# Engineering an antibody Fv against an AMP-binding enzyme domain

The target was an AMP-binding enzyme C-terminal domain-containing protein from Actinomycetota.

Target sequence: MTITGRLTAVIIRGGENISIAEVEGVLERHPAVRHAVVIGYPDDRLGERVAAVVVAPSDFDLTACRQWFADQAVARFKTPEHVVRVDAIPTLAAGKPDRAALARLLSDSLG

Starting Fv, with VH and VL each numbered sequentially: VH: QVQLVQSGAEVRKPGASVKVSCKASGDSIATLVISWVRQAPGQGLEWMGGILPLIDMTNYAQAFQGRVTITANESTSTAYMELSSLRSEDTAIYYCARREIFQEKSEYWGAGTLVTVSS VL: DIQMTQSPSTLSASIGDRVTITCRASEGISNKLAWYQQKPGKAPKLLIYKASNLGSGAPSRFSGSGSGTDFTLTISSLQPDDFATYYCQQKYSHSRTFGGGTKLEIK

Predicted structure:
């Protein structure tokens, strides 16, 4: 099961544990969000911070994301600090996001 | 309003190092692709390297591999380029440029930082 | 490193002329080529990305074409504001490279 290990994946931000699956679920409940992948990225002060890569219309930005998380009564520290909109997220055969392929897509931006 | 503010002009002796900064106004740099390009007096453009902080990835031009280090500080929204073992031919204007990841249409450039290497 | 050869190195033309500048890569780079304009004392400005797409703020008289190894930048009707040096850049390899530049002088 490719997602069993991912169901326990967490981002540790300022000592707070953030479930990737929980944040992805909140994002995917938004009517405009078709798919979401949540990434922890390094931060000198907090250890990690939270970013979201989404398949959504161009008007789903960080402001819309923050409002949605507030509307869903989700703790503020779990709210993504960045929203990156993409046309598609690569998927595995079961329709799950291919996180390795997404990482390669992001890295191709550097060349 | 997108702005990149680069640090001021630097003078160095051969063999020293220099570190140039590039501050993105008001925003995090995590989702930016930040590139460094230099131009010696009367010469063309030379790409030095780039960084994508989101995945902690850097690429360097082959000519600068081992002498250049590009870093980013999320809390200050600032990217840095450090060039070591300076030579007189490293005298140039050093530019930073940025774009959002996947947004190749728009690219913003700093005004440049003059680095002079002389004995 | 992939070498980018621009020609000509200098070009003189009159206002209203159609101008073509070429860029050749030492190996195939697909469509991963950008064109930049630089005026004296200023930072470069992106004109074309992915060989043929106009950058934000680039005038529509500019167009790009080509794929693989041979690329062109075309100015359909030269304006006084187009006096500048033009650079191509490959964005195919991890070690990106610029062409040597083409200085466009207006007669």
């Amino acid at each position: 099961m490719t997602i069993t290990g991912r169901l326990t994946a967490v981002i540790i931000r300022g000592g707070e544990n953030i479930s990737i699956a929980e944040v992805e679920g909140v994002l995917e409940r938004h009517p405009a969000v078709r798919h979401a992948v949540v990434i922890g990225y390094p931060d000198d002060r907090l250890g990690e911070r939270v970013a979201a890569v989404v398949v959504a219309p161009s008007d789903f930005d960080l402001t819309a994301c923050r409002q949605w998380f507030a509307d869903q009564a989700v703790a503020r520290f779990k709210t993504p600090e960045h929203v990156v909109r993409v046309d598609a997220i690569p998927t595995l055969a079961a329709g799950k996001p291919d996180r390795a392929a997404l990482a390669r897509l992001l890295s191709d931006s550097l060349g | 309003q997108v702005q990149l503010v680069q640090s001021g002009a630097e003078v160095r002796k051969p063999g020293a190092s220099v570190k140039v900064s590039c501050k993105a106004s008001g925003d995090s740099i995590a989702t930016l692709v930040i590139s460094w390009v230099r131009q010696a007096p009367g010469q063309g453009l030379e790409w030095m390297g780039g960084i994508l902080p989101l995945i902690d990835m850097t690429n360097y031009a082959q000519a600068f591999q081992g002498r250049v280090t590009i870093t980013a500080n999320e809390s200050t929204s600032t990217a840095y380029m450090e060039l070591s073992s300076l030579r007189s031919e490293d005298t140039a204007i050093y530019y930073c440029a940025r774009r959002e990841i996947f947004q190749e249409k728009s690219e913003y450039w700093g005004a440049g930082t003059l680095v002079t290497v002389s004995s | 490193d992939i070498q980018m050869t621009q020609s000509p190195s200098t070009l003189s033309a009159s206002i209203g002329d159609r101008v073509t500048i070429t860029c050749r890569a030492s190996e195939g780079i697909s469509n991963k080529l950008a064109w930049y304009q630089q005026k004296p004392g200023k930072a470069p400005k992106l004109l074309i990305y992915k060989a043929s797409n106009l950058g934000s703020g680039a005038p529509s008289r500019f167009s790009g074409s080509g794929s693989g190894t041979d690329f062109t930048l075309t100015i359909s009707s030269l304006q006084p504001d187009d006096f500048a040096t033009y650079y191509c850049q490959q964005k195919y390899s991890h070690s990106r490279t610029f062409g040597g530049g083409t200085k466009l002088e207006i007669k």

All structures and binding outcomes described here were computed predictions rather than measurements.

## Contacts from the VH and VL loops

The first mutant changed VH alanine 30 to valine and VH asparagine 59 to tyrosine, and was a poorer predicted binder than the starting template. VH Ala30 had rested against target Tyr41 and His82, and VH Asn59 against target Leu110. The mutant could not be placed reliably on the target, and neither mutation could be blamed individually.

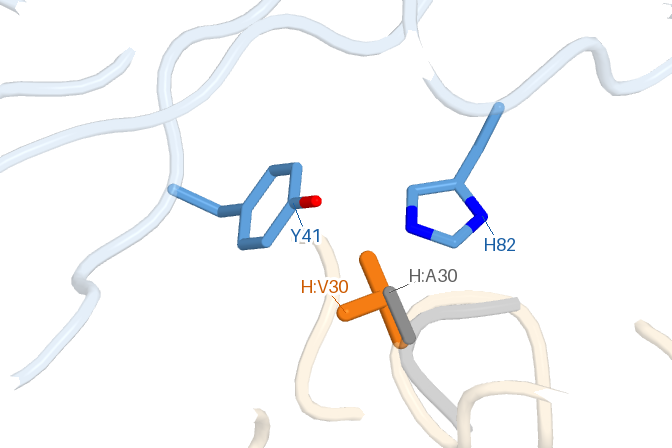
VH alanine 30 to valine near target Tyr41 and His82, with the old side chain gray, the new one orange and target residues blue. Throughout, dashed lines are the polar contacts of just the one model drawn; the description keeps to bonds found in a majority of the models.

Changing VH alanine 30 to isoleucine along with VH valine 33 to threonine was predicted to be beneficial. VH Ile30 still met target Tyr41 and His82, perhaps covering their rings more fully, while VH Thr33 kept the contact with target Leu110 and added Ser109. Elsewhere, VL Arg96 gained a hydrogen bond to the target Asp108 backbone, and VH Ser28 lost one to target His82. Both mutations entered the template, their separate contributions unresolved.

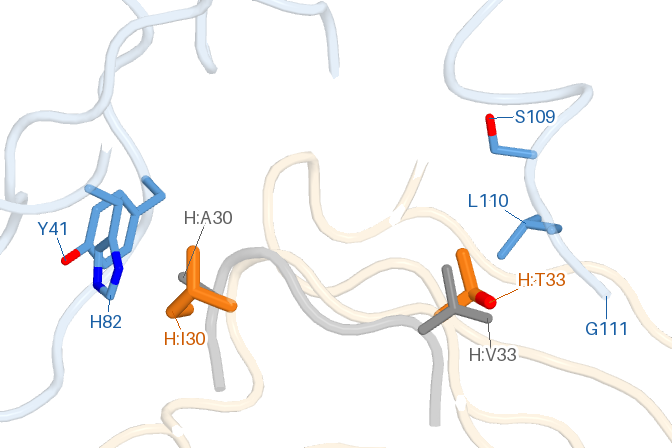
VH alanine 30 to isoleucine and valine 33 to threonine, with target Tyr41, His82, Ser109, Leu110 and Gly111.

Mutating VL histidine 94 to lysine gave a better predicted binder, which became the template. The histidine had only grazed target Ser107, and the lysine found no lasting partner. VH Ser35 gained contact with target Gly111, but the contacts at the mutated position did not explain the improvement.

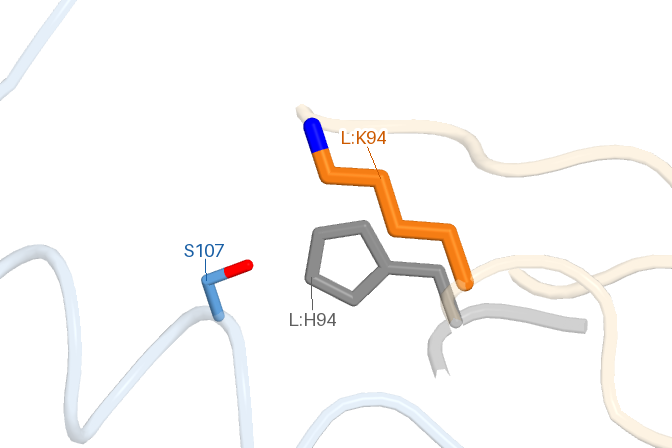
VL histidine 94 to lysine, beside target Ser107.

## Around target Leu110 and His82

The combination of VH glycine 50 to tryptophan and VH arginine 99 to glutamine was predicted to be strongly deleterious. VH Gly50 had lain just within reach of target Leu110, and VH Arg99 had hydrogen-bonded to the target Ser109 backbone. No dependable complex emerged, possibly because the indole ring lacked room, the shorter glutamine missed that bond, or both.

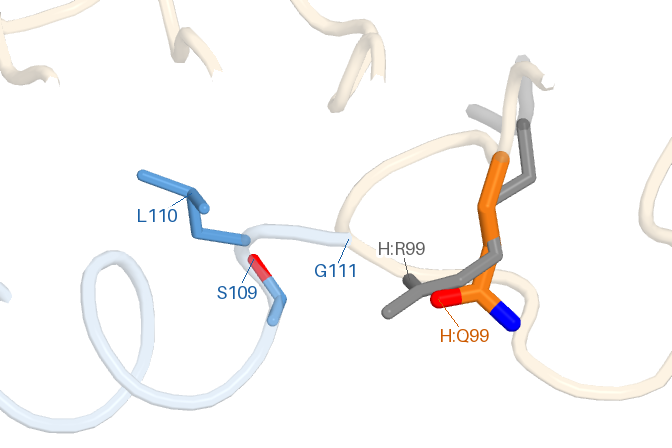
VH arginine 99 to glutamine, overlaid on the template's pose, with target Ser109, Leu110 and Gly111.

A mutant carrying VH serine 28 to threonine and VH asparagine 59 to tryptophan was a much poorer predicted binder. The serine had brushed target His82 and the asparagine had lain against target Leu110, but the mutant's placement was uncertain. This echoed the earlier result with tyrosine at VH position 59 and suggested that large rings fitted badly there, although neither was tested alone.

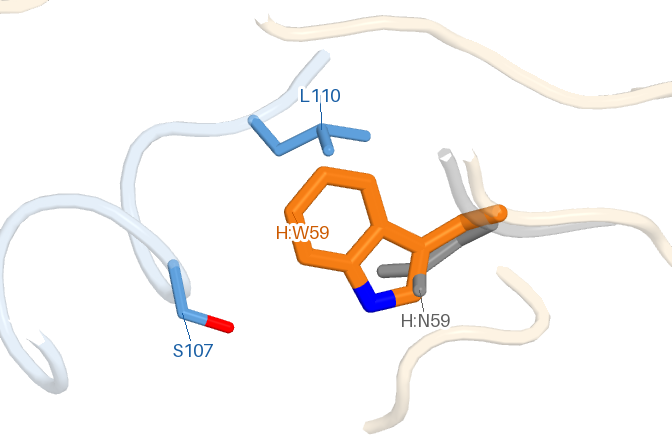
VH asparagine 59 to tryptophan, overlaid on the template's pose, with target Ser107 and Leu110.

The single mutation of VH serine 28 to valine was predicted to be deleterious. Valine made fuller contact with target His82 than serine had, yet VL Arg96 lost its packing against target Gly111. A local gain may therefore have been outweighed by a loss elsewhere, and the template kept its serine.

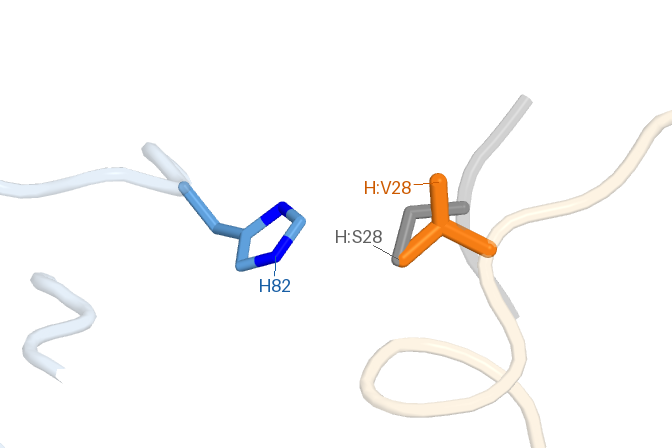
VH serine 28 to valine, beside target His82.

Shortening VH isoleucine 51 to alanine produced a poorer predicted binder. Both residues made only marginal contact with target Leu110, and VH Glu74 even gained a salt bridge to target Arg49 and a hydrogen bond to His82. These contacts did not account for the decline; the isoleucine may instead have supported the shape of CDR-H2.

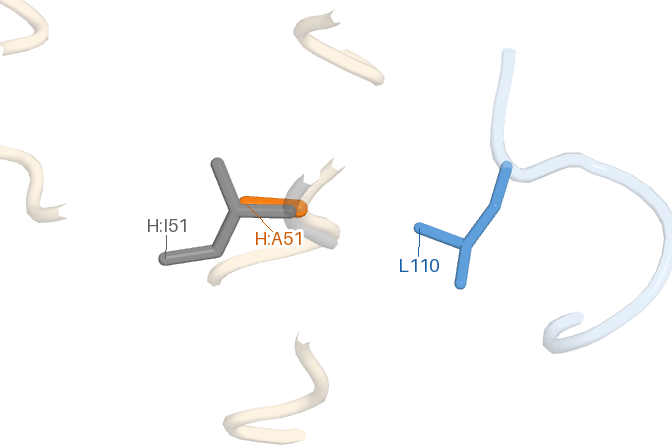
VH isoleucine 51 to alanine, near target Leu110.

Together, VH aspartate 56 to serine and VH asparagine 59 to glycine were predicted to be neutral, and the template was unchanged. Their respective contacts with target Pro42 and Leu110 became faint, and VH Leu52 came away from target Leu106 and Leu110. Meanwhile, VH Leu54 moved from target Ile39 to Tyr41, and VH Glu74 formed a salt bridge with target Arg49. Either the lost contacts mattered little or the gains offset them.

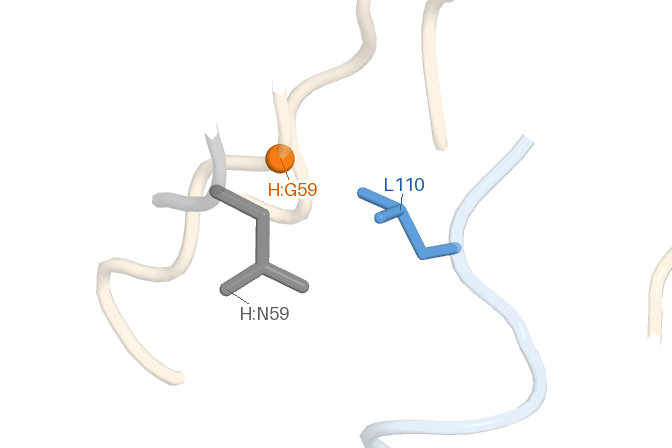
VH asparagine 59 to glycine, beside target Leu110.

## The target's C-terminal helix and tail

Mutation of VH glycine 50 to arginine was predicted to be strongly deleterious. Glycine had scarcely touched target Leu110, and with arginine no reliable binding arrangement was found. A residue with little contact can matter for the space it leaves, and here a long, charged side chain probably obstructed the target's tail.

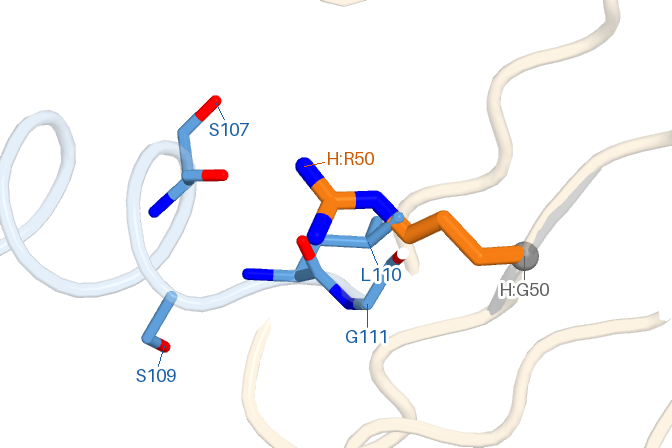
VH glycine 50 to arginine, overlaid on the template's pose, with target Ser107, Ser109, Leu110 and Gly111.

Changing VL arginine 96 to histidine made the Fv a poorer predicted binder. Histidine kept the contact with target Gly111 but lost arginine's hydrogen bonds to the target backbone at Asp108 and Leu110. VH Ser35 and Trp47 also lost their hold on target Gly111. The shorter, mostly uncharged histidine apparently could not replace a guanidinium group able to reach several backbone oxygens.

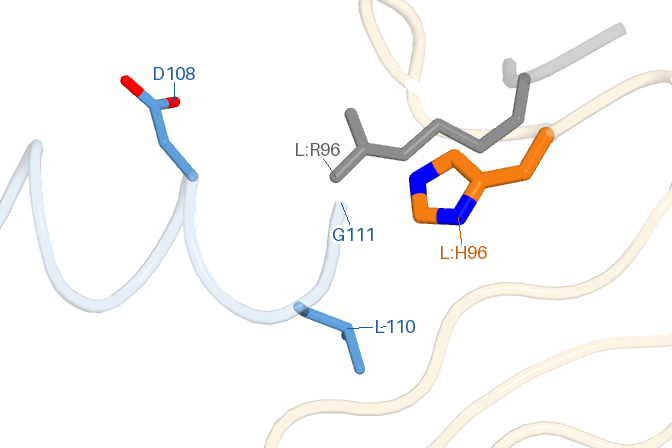
VL arginine 96 to histidine, with target Asp108, Leu110 and Gly111.

The mutation of VH leucine 52 to isoleucine was predicted to be beneficial and was carried into the template. The side chain stayed against target Leu110 while exchanging Leu106 for Ser107. VH Trp47 shifted its packing from target Gly111 to Leu110, and VH Leu54 from target Ile39 to Tyr41. Branching closer to the backbone may have improved the nonpolar fit enough to outweigh a lost salt bridge between VL Lys32 and target Asp108.

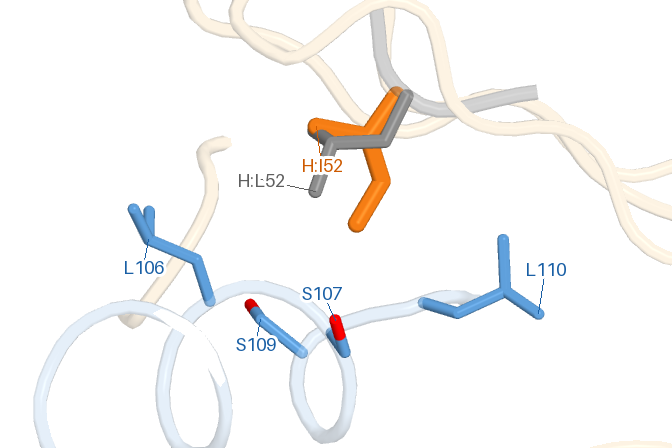
VH leucine 52 to isoleucine, with target Leu106, Ser107, Ser109 and Leu110.

On this template, VH glycine 50 to leucine gave a far poorer predicted binder. Glycine had again sat at the fringe of target Leu110, and the mutant had no trustworthy bound orientation. Since nonpolar leucine fared badly, as charged arginine had, size was the likelier problem than charge.

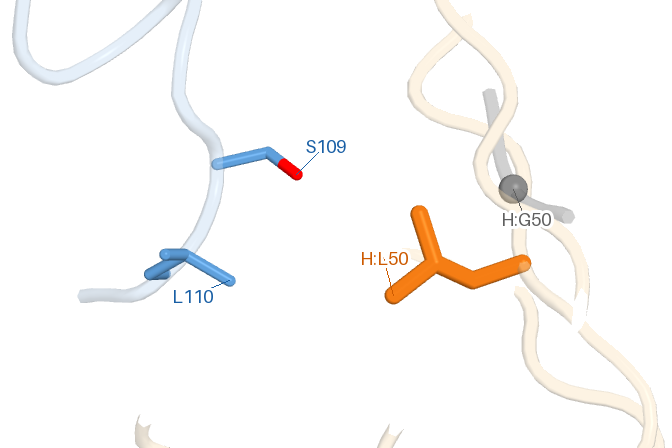
VH glycine 50 to leucine, near target Ser109 and Leu110.

## The CDR-H3 and CDR-H1 surface

Converting VH phenylalanine 102 to lysine was predicted to be strongly deleterious. The ring had covered target Val84, Val86, Leu105, Leu106 and Ser109, whereas lysine packed against only Val86 and Leu106. The hydrogen bond from its backbone to target Ser109 survived, so the penalty probably came from replacing a broad hydrophobic contact with a charged side chain. New contacts from VH Thr33 and Arg99 to target Ser109 did not compensate.

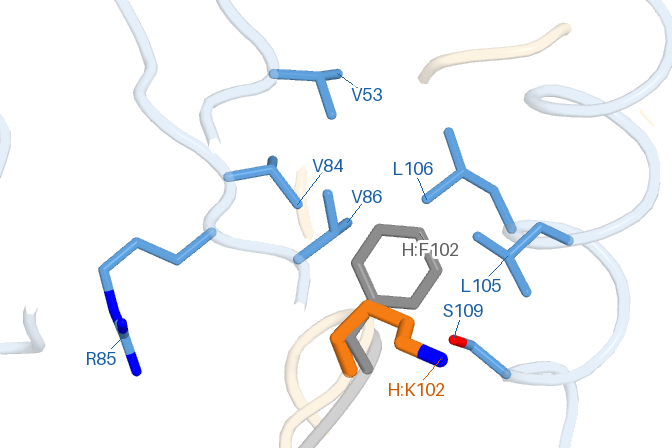
VH phenylalanine 102 to lysine, with target Val53, Val84, Arg85, Val86, Leu105, Leu106 and Ser109.

Trimming VH isoleucine 30 to valine was predicted to be neutral, so the template retained isoleucine. Valine preserved the packing against target Tyr41 and His82, and VH Arg99 gained a hydrogen bond to the target Leu110 backbone. This tolerance suggested that VH Tyr59 had been the liability in the first mutant, although the template had since changed.

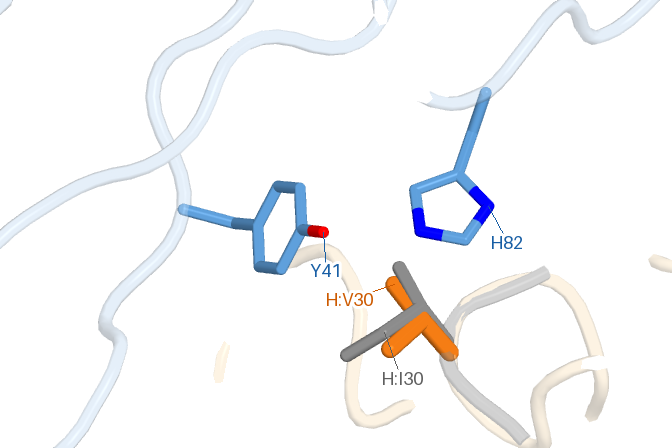
VH isoleucine 30 to valine, with target Tyr41 and His82.

Pairing VH threonine 33 to leucine with VH arginine 99 to glycine yielded a much poorer predicted binder. VH Thr33 had touched target Leu110 and hydrogen-bonded to the Gly111 backbone, while VH Arg99 had bonded to the target Ser109 backbone. No convincing complex was obtained. Neither replacement had a side chain capable of hydrogen bonding, a plausible cause, but their effects could not be separated.

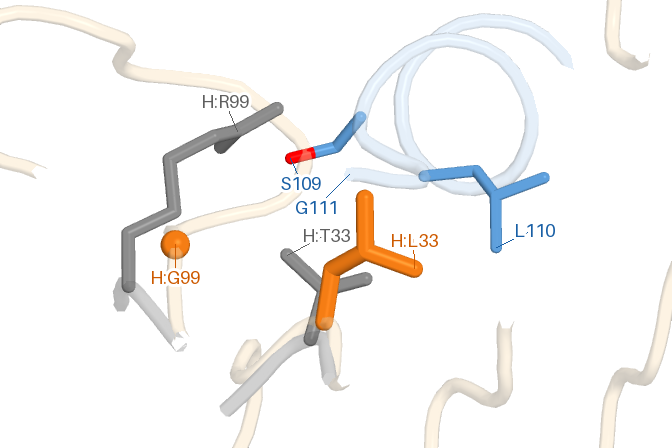
VH threonine 33 to leucine and arginine 99 to glycine, overlaid on the template's pose, with target Ser109, Leu110 and Gly111.

## The interface as a whole

The best design combined VH alanine 30 to isoleucine, valine 33 to threonine and leucine 52 to isoleucine with VL histidine 94 to lysine. It was a far better predicted binder than the starting Fv, and its interface was modelled with moderate confidence.

Final sequence: VH: QVQLVQSGAEVRKPGASVKVSCKASGDSIITLTISWVRQAPGQGLEWMGGIIPLIDMTNYAQAFQGRVTITANESTSTAYMELSSLRSEDTAIYYCARREIFQEKSEYWGAGTLVTVSS VL: DIQMTQSPSTLSASIGDRVTITCRASEGISNKLAWYQQKPGKAPKLLIYKASNLGSGAPSRFSGSGSGTDFTLTISSLQPDDFATYYCQQKYSKSRTFGGGTKLEIK

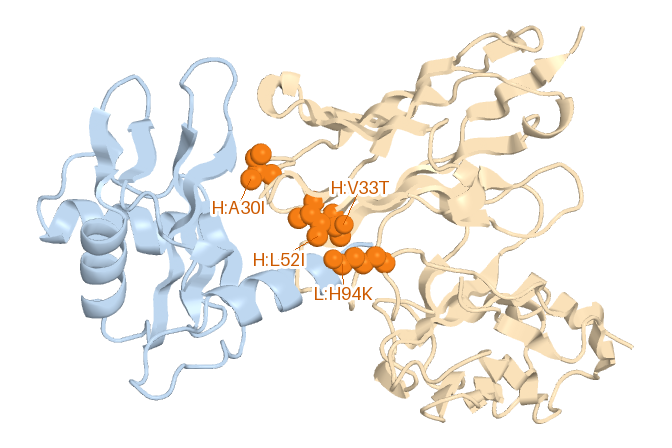
The final complex, with the target pale blue, the Fv pale orange and side chains that differ from the start as orange spheres.

The predictions favored a binder that covered the target's hydrophobic surface while hydrogen-bonding to the backbone of its tail. Aromatic VH Phe102 suited the patch formed by target Val84, Val86, Leu105 and Leu106. Target Leu110 lay against nonpolar VH Trp47, Ile52 and Met57, with isoleucine preferred to leucine at position 52. At VH position 30, either isoleucine or valine served against target Tyr41 and His82.

The target backbone from Ser109 to Gly111 was held by hydrogen bonds from VH Thr33, Trp47 and Arg99 and VL Arg96, of which only VL Arg96 was tested alone. Lysine was favored over histidine at VL position 94, without a direct contact to explain it.

Above all, the predictions argued against bulk at VH Gly50, a charged replacement for VH Phe102, and the joint removal of VH Thr33 and Arg99. They also disfavored valine at VH position 28, alanine at VH position 51, histidine at VL position 96 and, less certainly, large aromatic residues at VH position 59.